# Substitutions in a minibinder against a Leptospira EVE domain-containing protein

The target is an EVE domain-containing protein from Leptospira.

Target sequence: MIINLIRYCLIQPQYSRLLFRETEKQGELFPGLLPVENTIRKAYLCHSSAKHLTPGDILLFYRSEDIRAVVAVGVCECTFRSQDPKEIVRKISQRTVYSLSEIENLTEKEVLVVLFRESRILEKQIGFDELSRMGAVKGPIQSIQKVKEDSLLWLKQRIVE

Starting binder: MSSLLERYYEELKDILESFPKMARIILERMEKVIEEGESSEKFEDYIFQLFIVVMVYESDLRELREAFRQ

Modelled complex:
Amino acid sequence: MIINLIRYCLIQPQYSRLLFRETEKQGELFPGLLPVENTIRKAYLCHSSAKHLTPGDILLFYRSEDIRAVVAVGVCECTFRSQDPKEIVRKISQRTVYSLSEIENLTEKEVLVVLFRESRILEKQIGFDELSRMGAVKGPIQSIQKVKEDSLLWLKQRIVE
Amino acid sequence: MSSLLERYYEELKDILESFPKMARIILERMEKVIEEGESSEKFEDYIFQLFIVVMVYESDLRELREAFRQ
Repeated sequence: MIINLIRYCLIQPQYSRLLFRETEKQGELFPGLLPVENTIRKAYLCHSSAKHLTPGDILLFYRSEDIRAVVAVGVCECTFRSQDPKEIVRKISQRTVYSLSEIENLTEKEVLVVLFRESRILEKQIGFDELSRMGAVKGPIQSIQKVKEDSLLWLKQRIVE
Repeated sequence: MSSLLERYYEELKDILESFPKMARIILERMEKVIEEGESSEKFEDYIFQLFIVVMVYESDLRELREAFRQ
């Protein structure tokens, strides 16, 4: 029933560490920075062809390659598509974890920009094996992908724990 | 740099301006469920969505309060 309200978002480890400061106390490493400035508004950049992301959609950030788990939950505020790096920088503002050169490289293809707020970083990450066993995925998570209906109640409980 | 109080105020203002807009969007969806006679499961899904949105803004406000005490 809420399949369209919850989406996986595939994220590479280097961007996951920057977007979701999972176990490190950033304030302790950078005493002059306010942690809230780094966490309130965020941007996720990808090449997904996904359609119909709307404000309020729940985003499950799946860290690939090393952890292979959902590590964080966010809420979509808005999206846009662009291939112009200057437009993206202007609209993302100063709260991006992406360098200008990274954005320029990404814009060799059209980029989907998802502006979101972090809901929480999961203390108990949801691994791919658990997702598969519970029927929340059928195969490897790719790009932005809908959650499977069979596991919806279980998944809703897991992301609020 | 801006004063610490001005930075805190701007972040608080962002939270307080953003949350009502998001909540209104979700409420409008719930109103359509009622108007169109859609399922109660769909209505409950929007309640869950609103719950997650509330958790986001509560977390942001908590972090702002903790940062201010530093």

All structures and outcomes here are computed rather than measured, with each effect judged by how a predicted interface scores.

## Alanine in place of Arg7, isoleucine in place of Lys42

This mutant ranks level with the starting binder, which remains the current lead. On the binder's first helix, Ala7 gives up a salt bridge to target Glu37 and rests against target Leu34. On the second, position 42 only grazes the target's N-terminus with either side chain. The salt bridge seems dispensable.

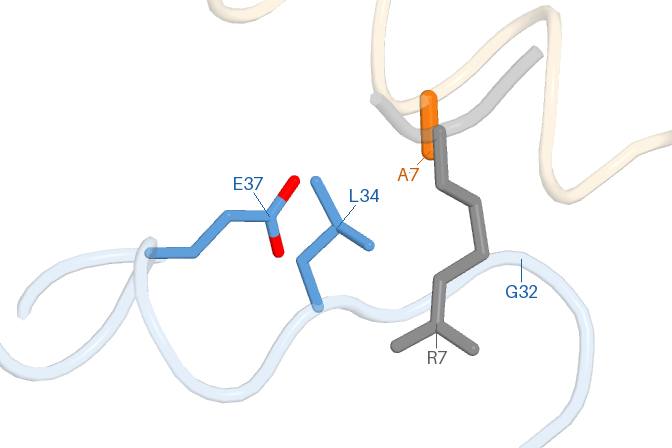
Alanine in place of Arg7 near target Leu34 and Glu37, with the old side chain gray, the new one orange and target residues blue. Each close-up shows one of several predicted models, with close polar atoms joined by dashes; some don't hold up in repeat predictions, and the text doesn't count them.

## Arginine in place of Met22, proline in place of Arg29, alanine in place of Leu64

The modelled interface deteriorates, and the binder sits differently. Binder Met22 lies against target Pro55 and Glu77; arginine pairs with Glu77 but brings its positive charge close to target Arg117. Binder Pro29 loses arginine's hydrogen bonds to target Thr54 and Pro55 and may distort the first helix, while Ala64 no longer reaches target Val36. Any of these could be responsible.

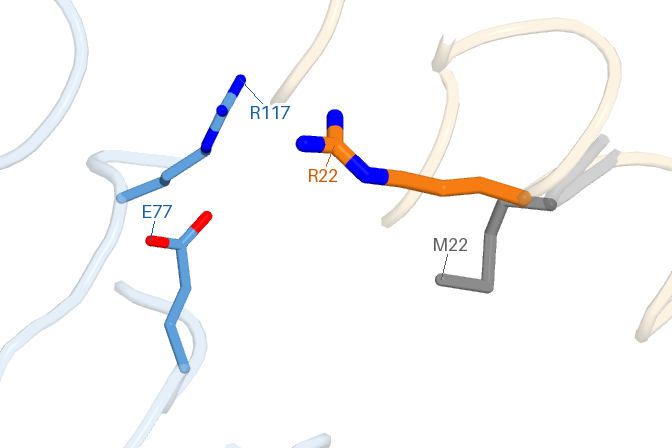
Arginine in place of Met22 by target Glu77 and Arg117, with the old binder laid onto the new pose.

## Aspartate in place of Ser39, tryptophan in place of Phe48

This mutant outperforms the start in silico and becomes the current lead. Phe48, on the binder's second helix, lies against target Ile58, Lys156, Ile159 and Val160. Tryptophan trades Val160 for Leu5 and Ile6 and hydrogen bonds to the Lys156 backbone, so its larger ring appears to suit this greasy patch. Asp39, in the binder's loop, merely brushes target Met1. Tryptophan is the likelier contributor, though it is not tested alone.

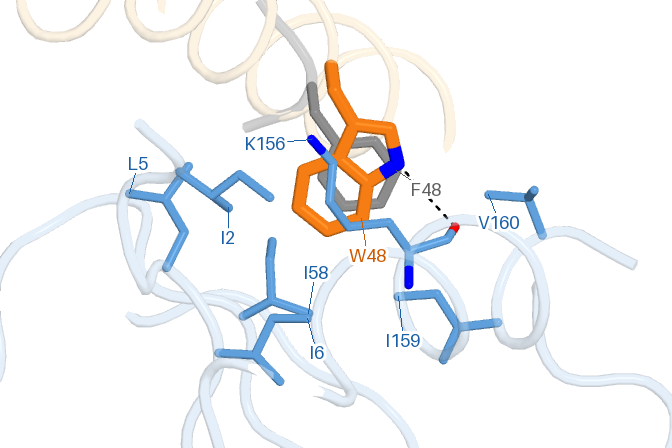
Tryptophan in place of Phe48 among target Leu5, Ile6, Ile58, Lys156 and Ile159.

## Tryptophan in place of Leu4, tryptophan in place of Arg29

The pair is computed to be strongly unfavorable, and the binder cannot be placed reliably. In the current lead, Leu4 skims target Leu34 and Arg29 hydrogen bonds to the backbone of target Pro55. A rigid ring may be a poor stand-in for arginine's flexible reach, but there are no dependable new contacts to check this against.

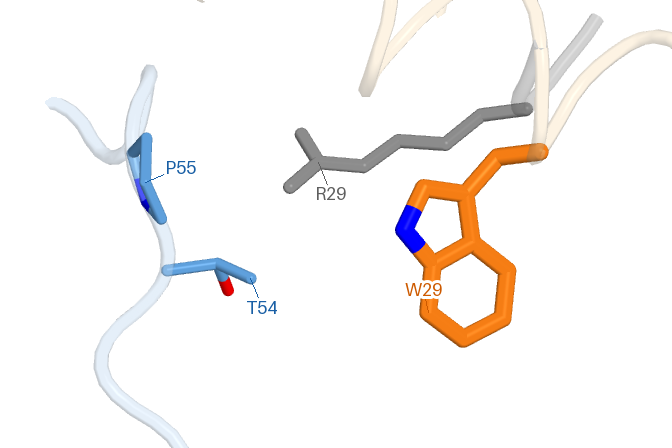
Tryptophan in place of Arg29 near target Thr54 and Pro55.

## Tryptophan in place of Glu11, leucine in place of Tyr57

This mutant ranks lower than the current lead. Binder Trp11 meets target Val36 and Ile40 and removes a like-charge approach to target Glu37, which looks helpful. However, binder Tyr57 hydrogen bonds to target Glu77 and Arg117, and leucine makes no lasting contact there. Losing the tyrosine plausibly outweighs any gain.

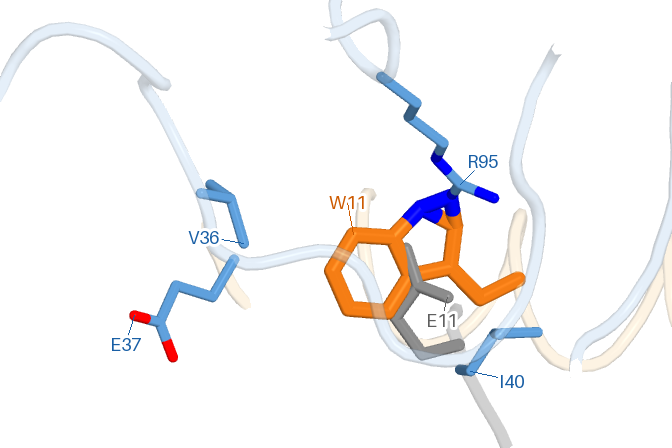
Tryptophan in place of Glu11 beside target Val36, Glu37 and Ile40.

## Tyrosine in place of Arg29, glutamate in place of Asp45

The mutant is far inferior by the score, with no trustworthy binding mode. Binder Asp45 forms a salt bridge with target Lys156 and hydrogen bonds to the backbone of target Ile3. Glutamate keeps the charge but may be too long for that arrangement. Binder Arg29, with its bond to target Pro55, is also gone, so the cause is ambiguous.

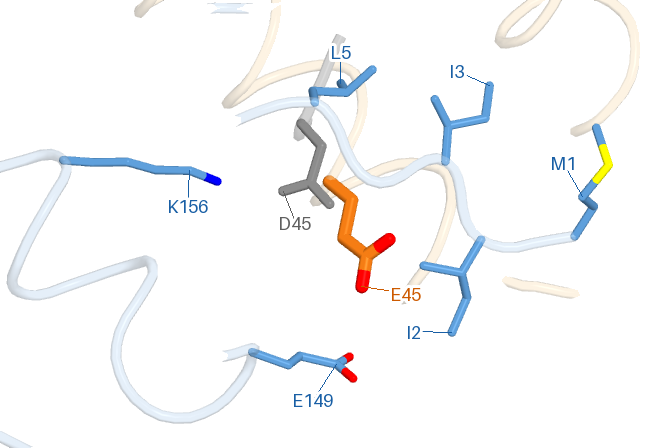
Glutamate in place of Asp45 near target Ile2, Ile3 and Lys156.

## Arginine in place of Glu41, tyrosine in place of Val56

Here the modelled interface deteriorates sharply. Binder Val56 sits against target Val75 and Ser119. Tyrosine also reaches target Val73, but binder Met55 loses target Ile121 and binder Glu63 loses its salt bridge to target Arg120, suggesting that the ring crowds the second helix. Binder Arg41 drops glutamate's faint contact with target Met1.

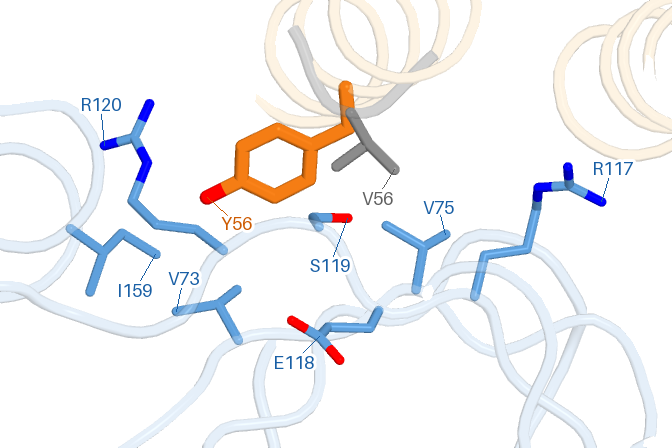
Tyrosine in place of Val56 among target Val73, Val75 and Ser119.

## Tyrosine in place of Arg7, valine in place of Tyr8

The ranking is essentially unchanged, and the current lead stays. Binder Tyr7 swaps the salt bridge with target Glu37 for hydrogen bonds to the backbone of Val36 and Glu37. Binder Val8 loses a marginal contact with target Leu34. This end of the first helix again looks tolerant.

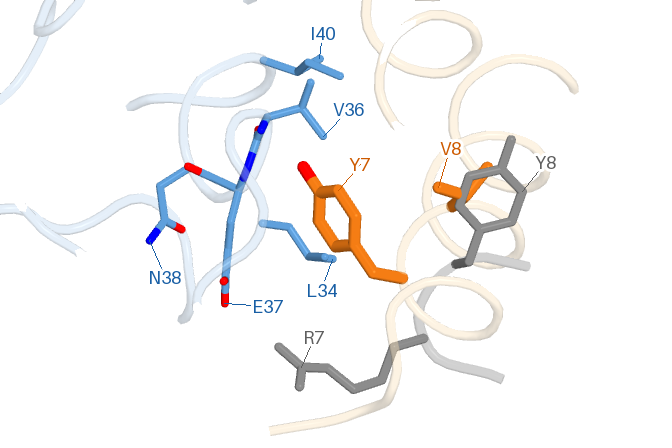
Tyrosine in place of Arg7 and valine in place of Tyr8 near target Leu34, Val36 and Glu37.

## Leucine in place of Asp60, arginine in place of Ala67

The modelled interface improves, making this mutant the current lead. Late in the binder's second helix, Leu60 gives up a salt bridge with target Arg117 and nestles against Thr39, Arg117 and Ser119, perhaps shielding their carbon atoms from water. Where Ala67 hardly reaches the target, arginine forms a salt bridge with target Glu37 and a hydrogen bond to Thr39, while binder Arg7 lets go of Glu37. Either substitution could supply the gain.

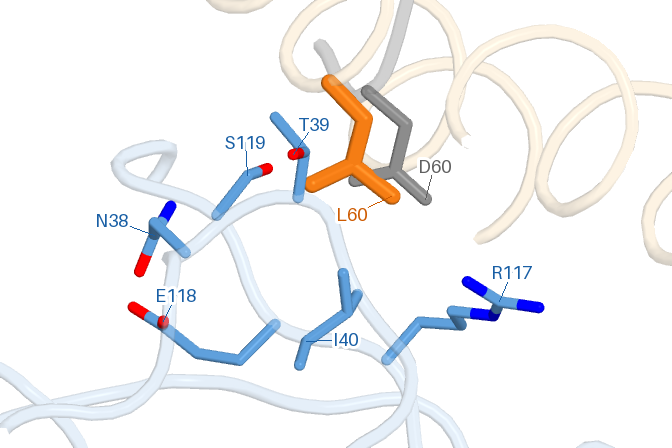
Leucine in place of Asp60 against target Thr39, Arg117 and Ser119.

## Asparagine in place of Asp45, alanine in place of Gln49

This mutant underperforms heavily in silico, and the binder moves on the target. Neutral binder Asn45 hydrogen bonds to target Lys156 but loses the salt bridge and the contacts with target Ile2 and Ile3. Binder Ala49 still touches target Leu5 but cannot make glutamine's bond to the target Gly56 backbone. These polar links probably help position the second helix.

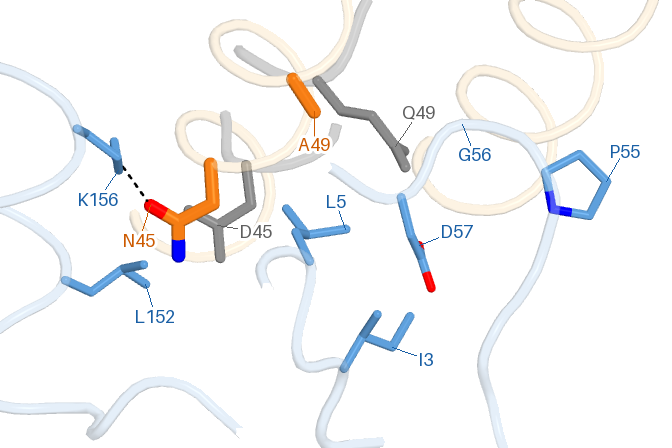
Asparagine in place of Asp45 and alanine in place of Gln49 near target Leu5, Gly56 and Lys156.

## Valine in place of Ser18, phenylalanine in place of Asp45

These substitutions are computed to be unfavorable. Binder Val18 lies against target Glu77 and Arg117 without serine's hydrogen bond to Glu77. Binder Phe45 touches target Ile2, Leu5, Leu152 and Lys156 but forfeits the salt bridge and the bond to the Ile3 backbone. Extra hydrophobic contact apparently fails to repay the lost polar pairings.

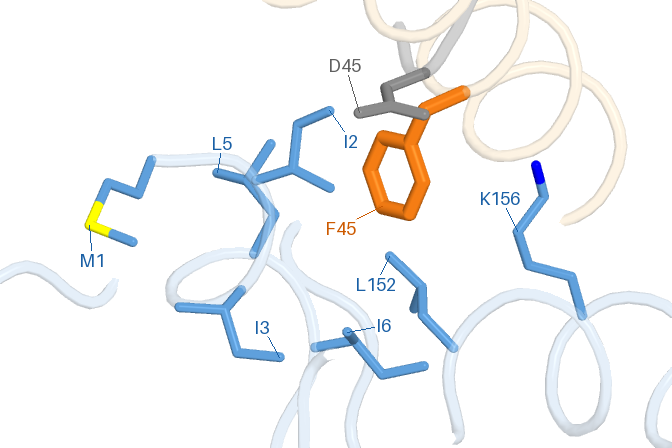
Phenylalanine in place of Asp45 among target Ile2, Leu5, Leu152 and Lys156.

## Alanine in place of Gln49, glutamine in place of Leu60

The mutant is inferior to the current lead by the score. Binder Ala49 again loses target Gly56, while binder Gln60 adds hydrogen bonds to target Arg117 and the backbones of Ile40 and Glu118. Such bonds may do little more than replace bonds to water. Ala49 does less badly here than alongside Asn45, hinting that Asp45 matters or that Gln60 partly compensates.

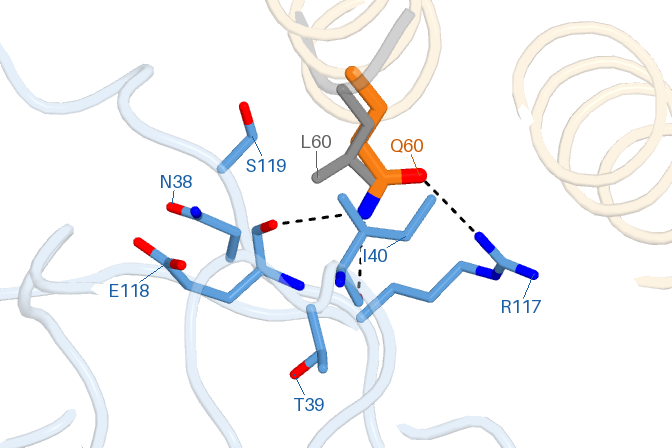
Glutamine in place of Leu60 by target Ile40, Arg117 and Glu118.

## Asparagine in place of Glu41, isoleucine in place of Tyr46, tyrosine in place of Ser59

This mutant ranks far lower. Along the binder's second helix, Asn41 loses target Met1, Ile46 keeps target Ile3, and Tyr59 exchanges serine's hydrogen bond with target Ser119 for one with Arg120. Binder Asp45 also slips from target Ile2 and Ile3. These modest changes do not clearly explain so large a drop.

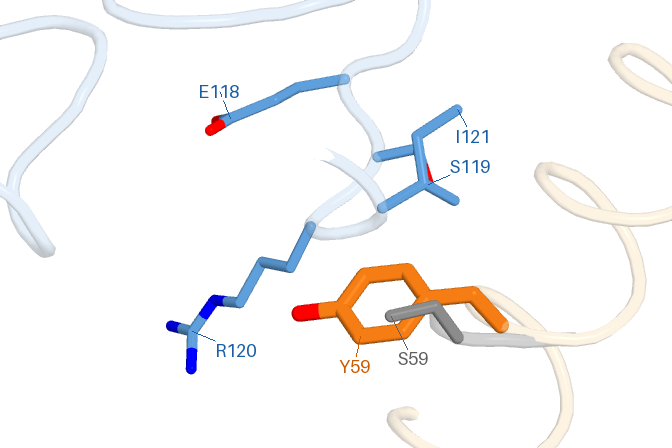
Tyrosine in place of Ser59 near target Ser119 and Arg120.

## Valine in place of Ile15, alanine in place of Ile52

The mutant underperforms drastically in silico, yielding no credible placement. Binder Ile15 only grazes target Thr39 and Arg117, whereas binder Ile52, midway along the second helix, rests on target Ile58. Alanine probably leaves a hole in the hydrophobic center of the interface, although Val15 could also disturb the binder's own core.

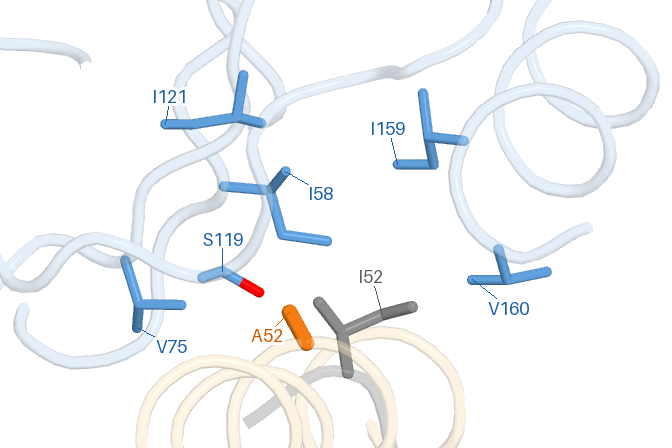
Alanine in place of Ile52 near target Ile58, Val75 and Ile159.

## Tyrosine in place of Asp14, serine in place of Tyr57

The modelled interface deteriorates badly as the binder settles into a different position. Binder Asp14 forms a salt bridge with target Arg117; tyrosine instead hydrogen bonds to target Glu77 and Arg95. Binder Ser57 bonds to Arg117 but lacks the ring that lay against it and the reach to Glu77. Both substitutions alter how Arg117 is held, a likely cause.

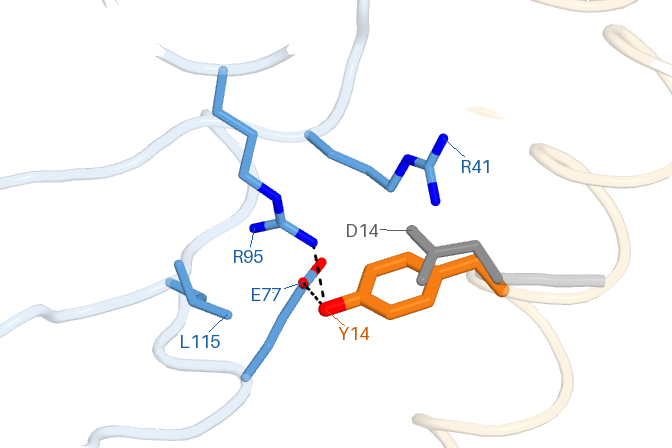
Tyrosine in place of Asp14 by target Arg41, Glu77 and Arg95, with the old binder laid onto the new pose.

## Lysine in place of Glu41, leucine in place of Glu63

This pair ranks lower than the current lead. Binder Glu63 hydrogen bonds to target Asn38 and forms a salt bridge with target Arg120, and leucine finds no stable partner on that polar surface. Binder Lys41 loses target Met1. Every mutant replacing Glu41 has fallen behind, but always with other substitutions, so its role is unresolved.

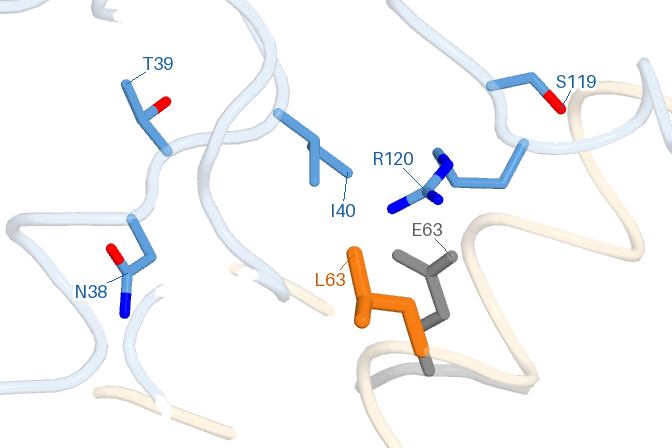
Leucine in place of Glu63 near target Asn38 and Arg120.

## Isoleucine in place of Met22, arginine in place of Met55, aspartate in place of Glu58

This mutant is superior by the score and becomes the current lead. Binder Ile22 lies against target Pro55, where methionine contacts Val75 and Glu77. Binder Arg55 trades methionine's contacts with target Ile121 and Val160 for a hydrogen bond to the Ile121 backbone. Binder position 58 stays clear of the target, and binder Asp14 gains a salt bridge to target Arg41. The contacts single out no one cause.

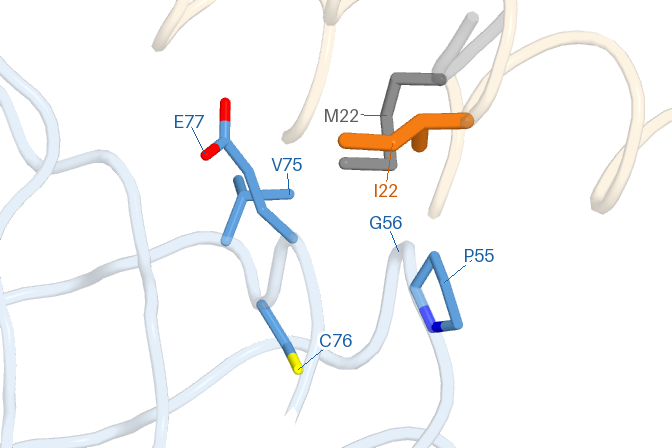
Isoleucine in place of Met22 near target Pro55, Val75 and Glu77.

## The resulting binder and what the predictions favor

The best design overall carries Ile22, Asp39, Trp48, Arg55, Asp58, Leu60 and Arg67. It ranks far higher than the start, with a confidently predicted interface.

Final binder: MSSLLERYYEELKDILESFPKIARIILERMEKVIEEGEDSEKFEDYIWQLFIVVRVYDSLLRELRERFRQ

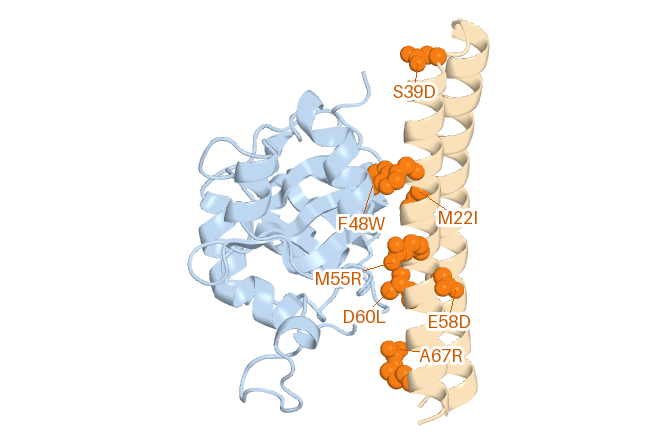
The whole final complex, with the target pale blue, the binder pale orange and side chains that differ from the start as orange spheres.

Since substitutions come in groups, preferences at single positions are inferences. The predictions favor a hydrophobic center on the binder's second helix: a large aromatic at 48 against target Leu5, Ile6, Ile58 and Ile159, isoleucine at 52 on target Ile58, and compact valines at 53 and 56 over target Val75. Leucine fits at binder position 60, beside target Arg117 and Ser119.

Around that center, they favor matched polar side chains. Binder Asp45 pairs with target Lys156, and binder Gln49 with the target Gly56 backbone. Binder Asp14, Ser18 and Tyr57 engage the charged patch of target Arg41, Glu77 and Arg117. Binder Arg29, Ser59, Glu63 and Arg67 reach the target's loops, while binder positions 7 and 8 appear forgiving.

The modelling argues against shrinking binder Ile52 or Gln49, putting aromatic rings at 29, 56 or 59, replacing Asp45 or Tyr57, and trading well-paired polar side chains for hydrophobic bulk.